Researcher: How does a nanobody grip a helix that mixes small alanines and greasy side chains with polar and charged ones? That is the problem at this site on a hemoglobin from Betaproteobacteria.

The target: MSSNAIFFGWNRSLPGRERLSAEHFQEFVQYLAALQLRGSIDGFEPVFLEPHGGDLNGFILIRGEQAKLDALQASDDWVTHMTRAMLHLDGSGVARALTGDLVHGRMALWTGLIPSS

The starting nanobody: QVQLVESGGGLVQPGGSLRLSCAASGFTISKYIMSWVRQAPGEGFEWVSSISPYDTVDDGDSAKGRFTTSRDDAKNTLYLQMSNLQPEDTGVYYCATHDSGSWSGDGFSWGQGTQVTVSS

Folding the sequences together gives this model.
Amino acid sequence: MSSNAIFFGWNRSLPGRERLSAEHFQEFVQYLAALQLRGSIDGFEPVFLEPHGGDLNGFILIRGEQAKLDALQASDDWVTHMTRAMLHLDGSGVARALTGDLVHGRMALWTGLIPSS
Amino acid sequence: QVQLVESGGGLVQPGGSLRLSCAASGFTISKYIMSWVRQAPGEGFEWVSSISPYDTVDDGDSAKGRFTTSRDDAKNTLYLQMSNLQPEDTGVYYCATHDSGSWSGDGFSWGQGTQVTVSS
């Protein structure tokens, strides 16, 4: 099953760990930028959501080729960053995602599975 | 102000060696991921290697087994030791680091580069 992105999302800092989150976010962006420079990812977009009462308040969409994103998620540096994030973020998680032309393919699959009425 | 100044390039014969230096000022290189990137004539940029604040070195295909990346924290200087150079290694070599005030993948600071020419 093809995917071309990683969704890394979070709610907020755990109470009292906001400074750790700010420091780690800067380090994590450095890390992603270096991955982009070396071609391990195609790009990334940090997104902060304005207050809306829900449990998702920020995310980073990380785009790349499936094989490279799979290798990234298995790497020690990625696992270290995700583990560090768990120490200061509430509601954090990672999901496989697909964008662009892959959405067309998934919609075709989804539509073809709709039962006959 | 972040400044990166590469040096140590030159003309060498195939099989030769060079040591490139990148003198940094305006920041402490040991706190940042530092990278070497090169550009051959008429080509795009090619990532060569990176070294992390934790001394983890990642090498690109062009560096495999031939280039060694290191840094001297006391001199705030990044190094690239190149050996067994071949004509395809010809290009301008840059050091680069991501700006701490940038939140995108496009926010790199680059040096002016140093020319490496490998010719028989």
């Amino acid at each position: 099953m093809s995917s071309n992105a990683i969704f890394f999302g979070w709610n907020r800092s755990l109470p009292g760990r906001e400074r750790l989150s700010a420091e780690h976010f800067q380090e994590f962006v450095q890390y992603l930028a270096a991955l982009q420079l070396r071609g391990s990812i195609d790009g990334f977009e940090p997104v902060f959501l304005e207050p809306h009462g829900g449990d998702l308040n920020g995310f980073i969409l990380i785009r790349g080729e499936q094989a490279k994103l799979d290798a990234l998620q298995a790497s020690d540096d990625w696992v270290t960053h995700m583990t560090r994030a768990m120490l200061h973020l509430d509601g954090s998680g990672v999901a496989r995602a697909l964008t662009g032309d892959l959405v067309h393919g998934r919609m075709a699959l989804w539509t073809g599975l709709i039962p006959s009425s | 102000q972040v400044q990166l100044v590469e040096s140590g390039g030159g003309l060498v014969q195939p099989g030769g060696s060079l040591r490139l230096s990148c003198a940094a000022s305006g920041f402490t290189i040991s706190k940042y991921i530092m990278s070497w990137v090169r550009q051959a004539p008429g080509e795009g940029f090619e990532w060569v290697s990176s070294i992390s604040p934790y001394d983890t070195v990642d090498d690109g295909d062009s560096a495999k087994g031939r280039f060694t990346t290191s840094r001297d924290d006391a001199k705030n200087t990044l190094y690239l030791q190149m050996s067994n150079l071949q004509p395809e290694d010809t290009g301008v070599y840059y050091c680069a680091t991501h700006d701490s005030g940038s939140w995108s993948g496009d926010g790199f600071s680059w040096g002016q580069g140093t020319q490496v020419t490998v010719s028989s």

Modeller: Every structure and binding effect here is computed, not measured. Numbering is sequential along each chain, not by an antibody scheme. Initially, the binder's Trp47, Phe108 and other nonpolar residues cover target Leu37, while its Asp58 forms a salt bridge with target Arg38.

Researcher: The first round gives the binder valine in place of Ile33, tyrosine in place of His98 and glutamine in place of Ser100. What happens?

Modeller: It is expected to be a much weaker binder than the start. Tyr98 extends from target Ala33 to Val29 and Phe44, but binder positions 33 and 100 lose their backbone hydrogen bonds to target Gln30 and Gln26, which may outweigh that gain.

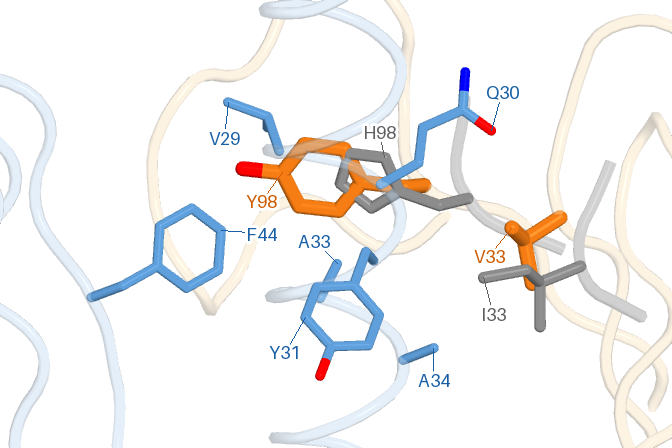
Tyrosine replacing His98 and valine replacing Ile33 near target Val29, Gln30, Ala33 and Phe44, with old side chains gray, new ones orange and target residues blue. Dashes in these pictures mark polar contacts in a single prediction; the discussion ignores those that don't recur across predictions.

Researcher: And threonine in place of Ser52, again with tyrosine in place of His98 and glutamine in place of Ser100?

Modeller: A weaker binder is expected, so the start remains the running best. Neither residue at 52 holds the target. Tyr98 adds target Val29, but Gln100 only brushes target Gln26, where serine made a hydrogen bond.

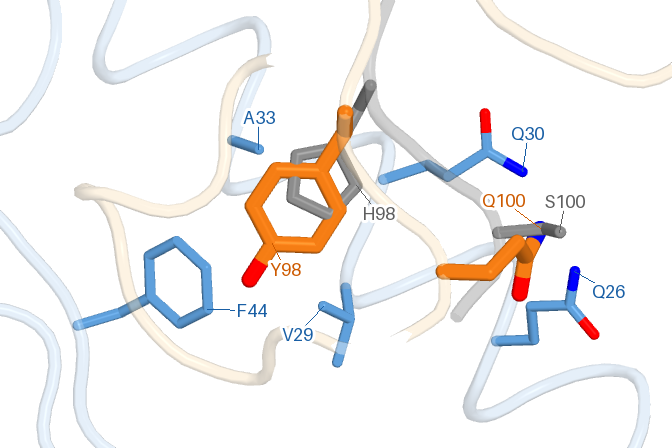
Tyrosine replacing His98 and glutamine replacing Ser100, with target Gln26, Val29 and Ala33.

Researcher: What about valine in place of both Ile33 and Ala96, with glutamine in place of Ser100?

Modeller: This is expected to be a stronger binder and becomes the running best. Val33 keeps the backbone bond to target Gln30, while Val96 and Gln100 graze target Leu37 and Gln26. In the binder's CDR2 loop, Ser52 now hydrogen-bonds to target Asp77, and Tyr54 rests against Asp77 and Thr80. The gain may come from this resettling, but no mutation can be singled out.

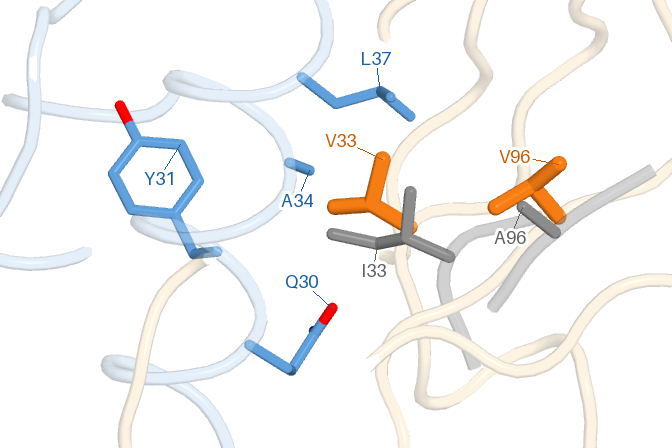
Valines replacing Ile33 and Ala96, with target Gln30, Ala34 and Leu37.

Researcher: From there, isoleucine in place of Val33, glutamine in place of His98 and asparagine in place of Ser104?

Modeller: Expect a much weaker binder. Gln98 keeps target Ala33 but loses histidine's contact with Gln30, and Asn104 stays peripheral. Although Ile33 retains the backbone bond, the new CDR2 contacts vanish, a possible cause.

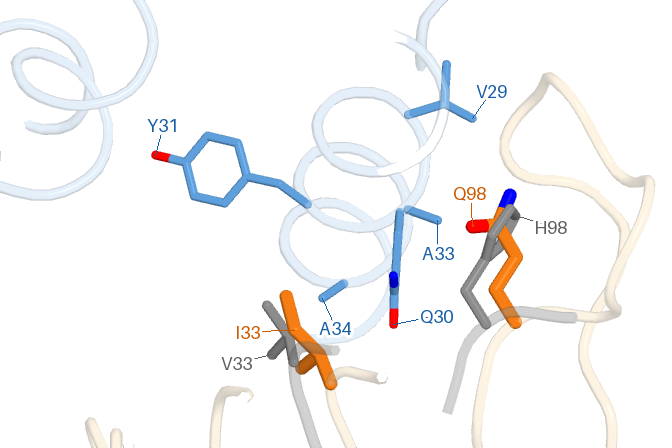
Isoleucine replacing Val33 and glutamine replacing His98, with target Gln30, Ala33 and Ala34.

Researcher: What does tyrosine in place of His98 do alone?

Modeller: It is expected to make a much weaker binder. The larger ring covers target Val29, Ala33 and Phe44, and the residue gains a backbone hydrogen bond to Gln30. However, the binder loses its hold on target Ala34 and Asp77, so local gains seem to carry a cost elsewhere.

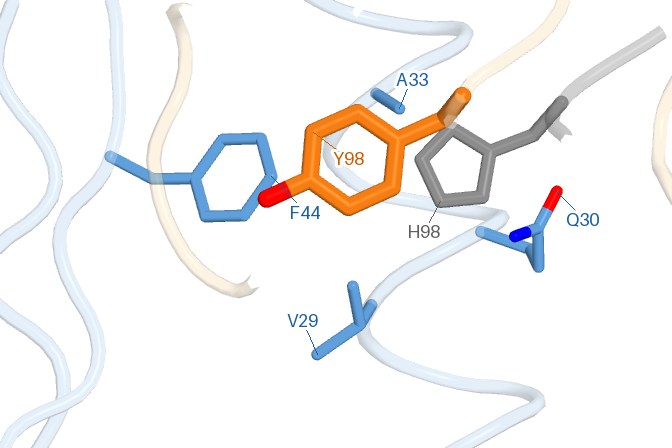
Tyrosine replacing His98, with target Val29, Gln30, Ala33 and Phe44.

Researcher: How about arginine in place of Val33, phenylalanine in place of Pro53 and tyrosine in place of Phe108?

Modeller: The expectation is a much weaker binder. Arg33 loses target Ala34, and Phe53 meets target Glu27. Tyr108 hydrogen-bonds to the backbone of target Ala33 but leaves Leu37, perhaps a poor exchange for nonpolar burial. The CDR2 contacts with target Asp77 and Thr80 also go.

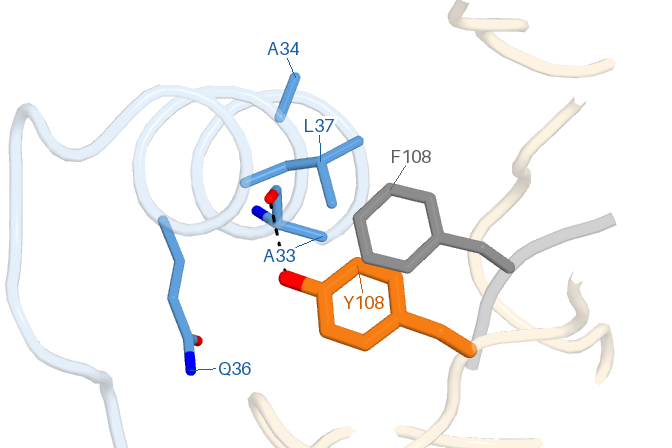
Tyrosine replacing Phe108, with target Ala33, Gln36 and Leu37.

Researcher: And just threonine in place of Ser52?

Modeller: That is expected to be a much weaker binder than the running best. The hydrogen bond to target Asp77 disappears, as does binder Tyr54's contact there. Threonine still has a hydroxyl, but its extra methyl may disfavor this arrangement.

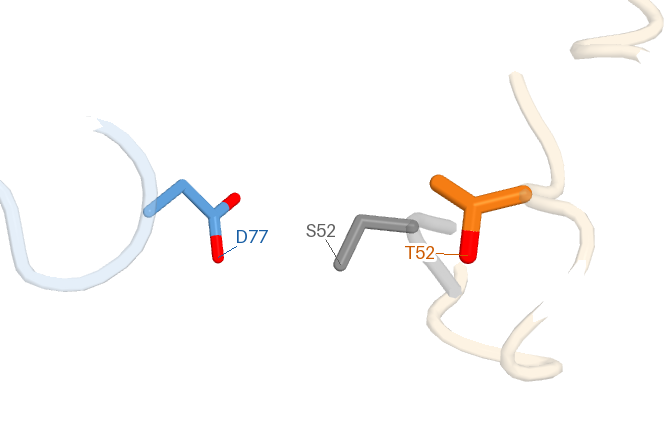
Threonine replacing Ser52, with target Asp77.

Researcher: Suppose we combine phenylalanine in place of Ile29, threonine in place of Ser52 and tyrosine in place of His98?

Modeller: Together they are expected to give a stronger binder, and all carry forward. Tyr98 again spans target Val29, Ala33 and Phe44 and bonds through the backbone to Gln30. The Asp77 contacts go, but binder Tyr54 now hydrogen-bonds to target Glu27. Binder Phe29 makes no steady contact; it might reshape CDR1, though it is never tested alone. Mutations that hurt separately can belong to a better combination.

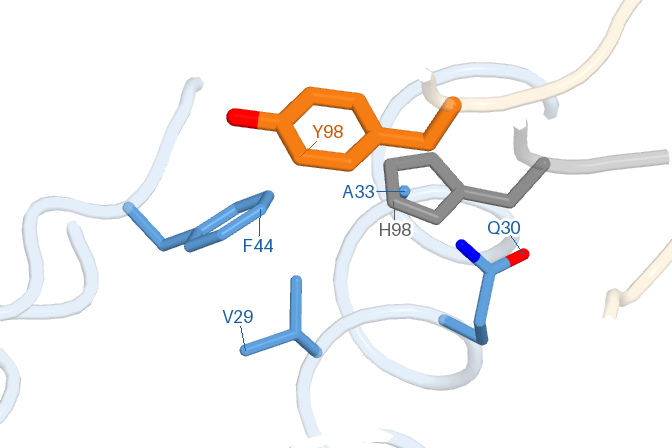
Tyrosine replacing His98, with target Val29, Gln30, Ala33 and Phe44.

Researcher: Next, glycine in place of Tyr54, tyrosine in place of Val96 and leucine in place of Phe108?

Modeller: A much weaker binder is expected, with no reliable placement on the target. The old residues supplied the bond to target Glu27 and cover for Leu37. Glycine has no side chain to make that bond, and Tyr96 might crowd the leucine, but these are guesses.

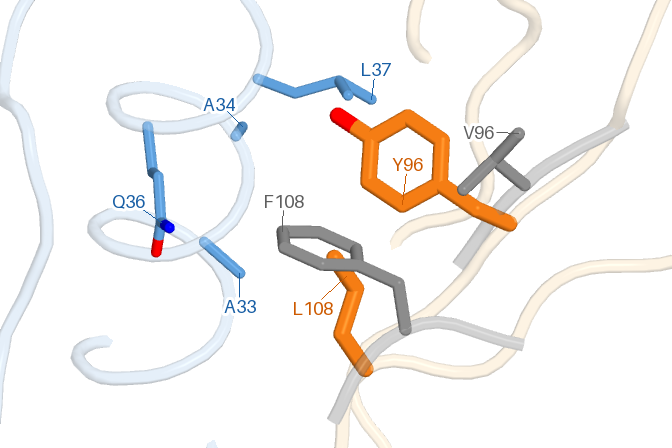
Leucine replacing Phe108 and tyrosine replacing Val96, with target Ala33, Gln36 and Leu37.

Researcher: What of phenylalanine in place of Tyr32, valine in place of Thr97 and glutamate in place of Gln100?

Modeller: It is expected to be about as strong a binder, and the running best stays. Phe32 still lies against target Gln30, suggesting the hydroxyl is dispensable, and Val97 loses only a faint contact. Glu100 merely skims target Gln26, giving up glutamine's contacts with Val29 and Gln30, including a hydrogen bond. The contacts don't explain why this costs so little.

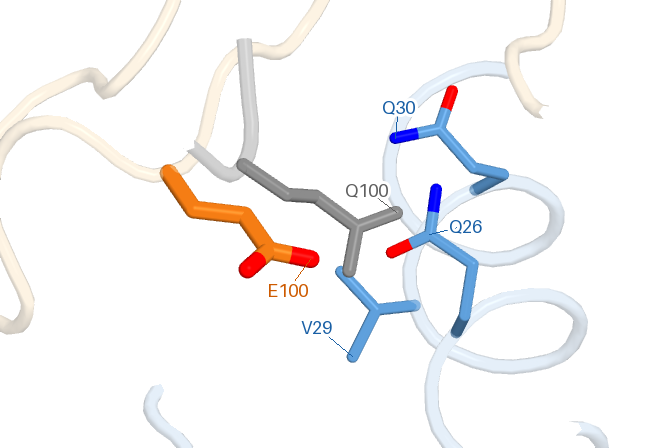
Glutamate replacing Gln100, with target Gln26, Val29 and Gln30.

Researcher: Then methionine in place of Ser35, proline in place of Thr97 and glutamate in place of Tyr98?

Modeller: This variant is expected to be a much weaker binder, and its position is uncertain. Ser35 and Thr97 had only light contacts, whereas Tyr98 covered a nonpolar target patch. A charge there could be costly, as could proline's backbone constraint or methionine's bulk.

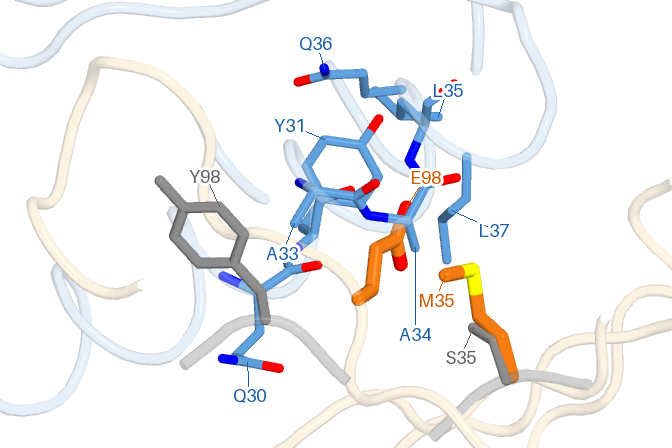
Glutamate replacing Tyr98 and methionine replacing Ser35, laid onto the earlier design's pose, with target Gln30, Ala33 and Leu37.

Researcher: And serine in place of Tyr54, glutamate in place of Asp58 and methionine in place of Phe108?

Modeller: Here we expect a much weaker binder. Met108 preserves phenylalanine's contacts with target Ala33, Gln36 and Leu37, so suspicion falls on CDR2. Ser54 loses the bond to target Glu27, while Glu58 loses the Arg38 salt bridge and approaches the like charge of target Asp77.

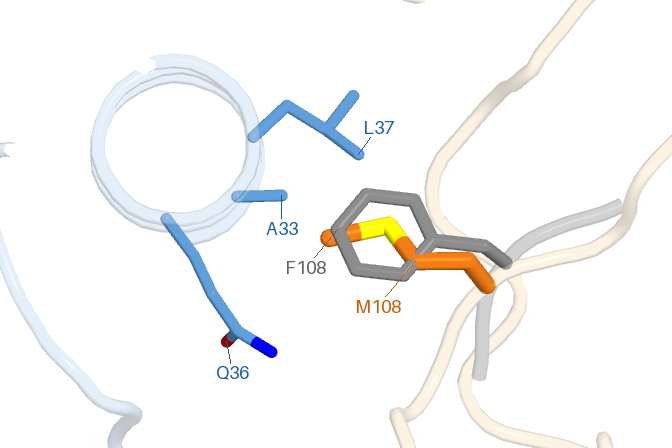
Methionine replacing Phe108, with target Ala33, Gln36 and Leu37.

Researcher: What about threonine in place of Asp58, alanine in place of Tyr98 and arginine in place of Gln100?

Modeller: The result is expected to be a much weaker binder. Neutral Thr58 cannot form the salt bridge with target Arg38, Ala98 is too short for Val29 and Phe44, and Arg100 finds no lasting partner. Binder Val33 also loses its bond to target Gln30. Any of these could contribute.

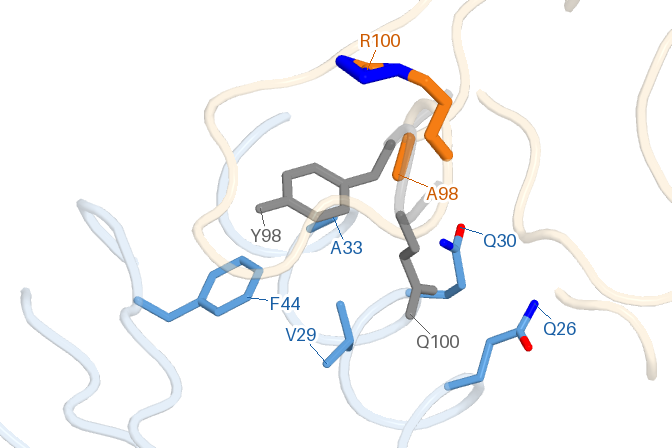
Alanine replacing Tyr98 and arginine replacing Gln100, with target Gln26, Val29, Gln30 and Phe44.

Researcher: How does valine in place of Gly101 fare?

Modeller: It is expected to yield a stronger binder and becomes the running best. Neither residue steadily touches the target, so contacts offer no explanation. Valine allows fewer backbone shapes than glycine and may steady the CDR3 loop.

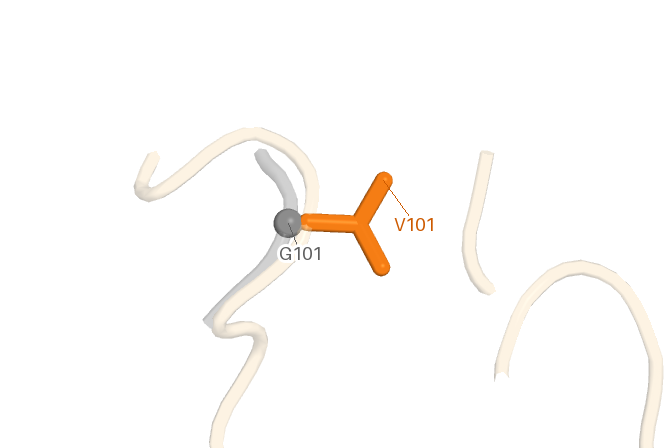
Valine replacing Gly101, with no target residue close enough to be drawn.

Researcher: Now glutamine in place of Lys31, glutamate in place of Asp58 and isoleucine in place of Phe108?

Modeller: These are expected to leave a much weaker binder. Position 31's backbone bond moves from target Gln26 to Gln30, and Ile108 loses target Gln36. Glu58 keeps the Arg38 salt bridge but sits near target Asp77, where repulsion may count against it. Binder Tyr98 also loses its bond to Gln30.

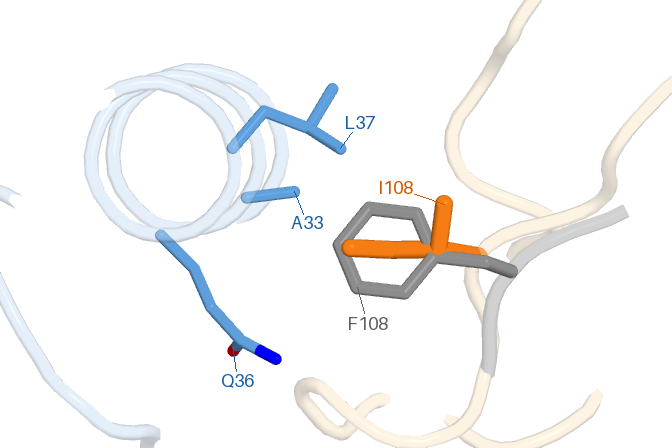
Isoleucine replacing Phe108, with target Ala33, Gln36 and Leu37.

Researcher: And serine in place of both Tyr32 and Tyr98, with glutamate in place of Asp58?

Modeller: Again a much weaker binder is expected. Ser32 hardly reaches target Gln30, and Ser98 leaves Val29 and Phe44, probably for want of a ring's breadth. Glu58 pairs with target Arg38 but once more lies near Asp77.

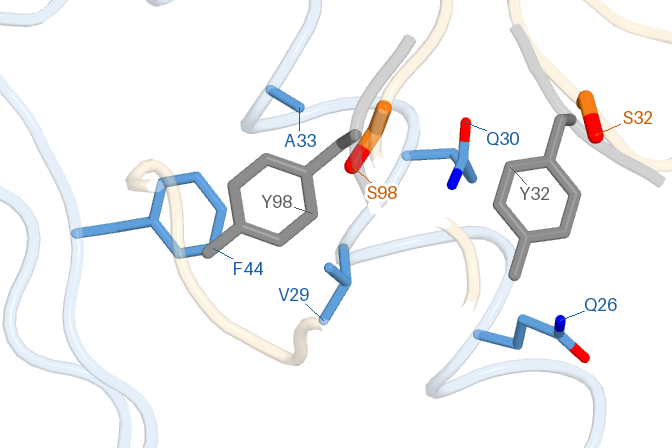
Serines replacing Tyr98 and Tyr32, with target Val29, Gln30, Ala33 and Phe44.

Researcher: Which design comes out best overall?

Modeller: The one carrying Phe29, Val33, Thr52, Val96, Tyr98, Gln100 and Val101. It is expected to be a much stronger binder than the start, with a confidently predicted interface.

Its sequence: QVQLVESGGGLVQPGGSLRLSCAASGFTFSKYVMSWVRQAPGEGFEWVSSITPYDTVDDGDSAKGRFTTSRDDAKNTLYLQMSNLQPEDTGVYYCVTYDQVSWSGDGFSWGQGTQVTVSS

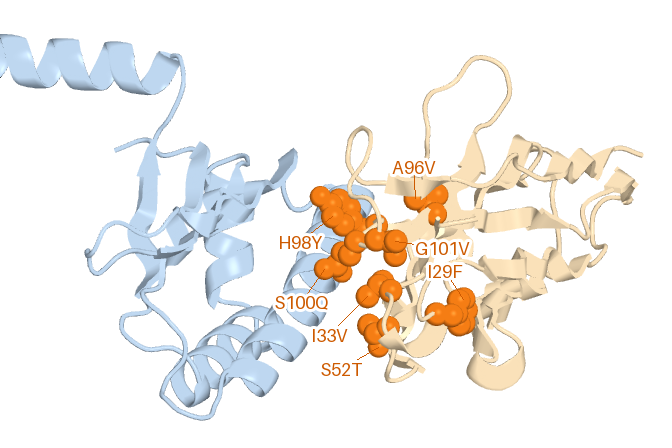
The whole final complex, with the target pale blue, the binder pale orange and side chains that differ from the start as orange spheres.

Researcher: So what does this target want from a binder?

Modeller: The predictions favor nonpolar cover for target Leu37, from binder Trp47, Val96 and Phe108. Tyr98 suits target Val29, Ala33 and Phe44, though only in the right company. Target Gln26 and Gln30 take hydrogen bonds from the backbone at binder positions 31 and 33 and from Gln100, with a ring at 32 lying against Gln30. At the edges, binder Tyr54 serves target Glu27, and the short acid Asp58 serves Arg38. Away from the contacts, valine is favored over glycine at 101.

The predictions lean against small or charged residues at 98, small ones at 54, replacing Phe108, and lengthening the acid at 58, which brings it near target Asp77. Those warnings all come from combined mutations, so each is tentative.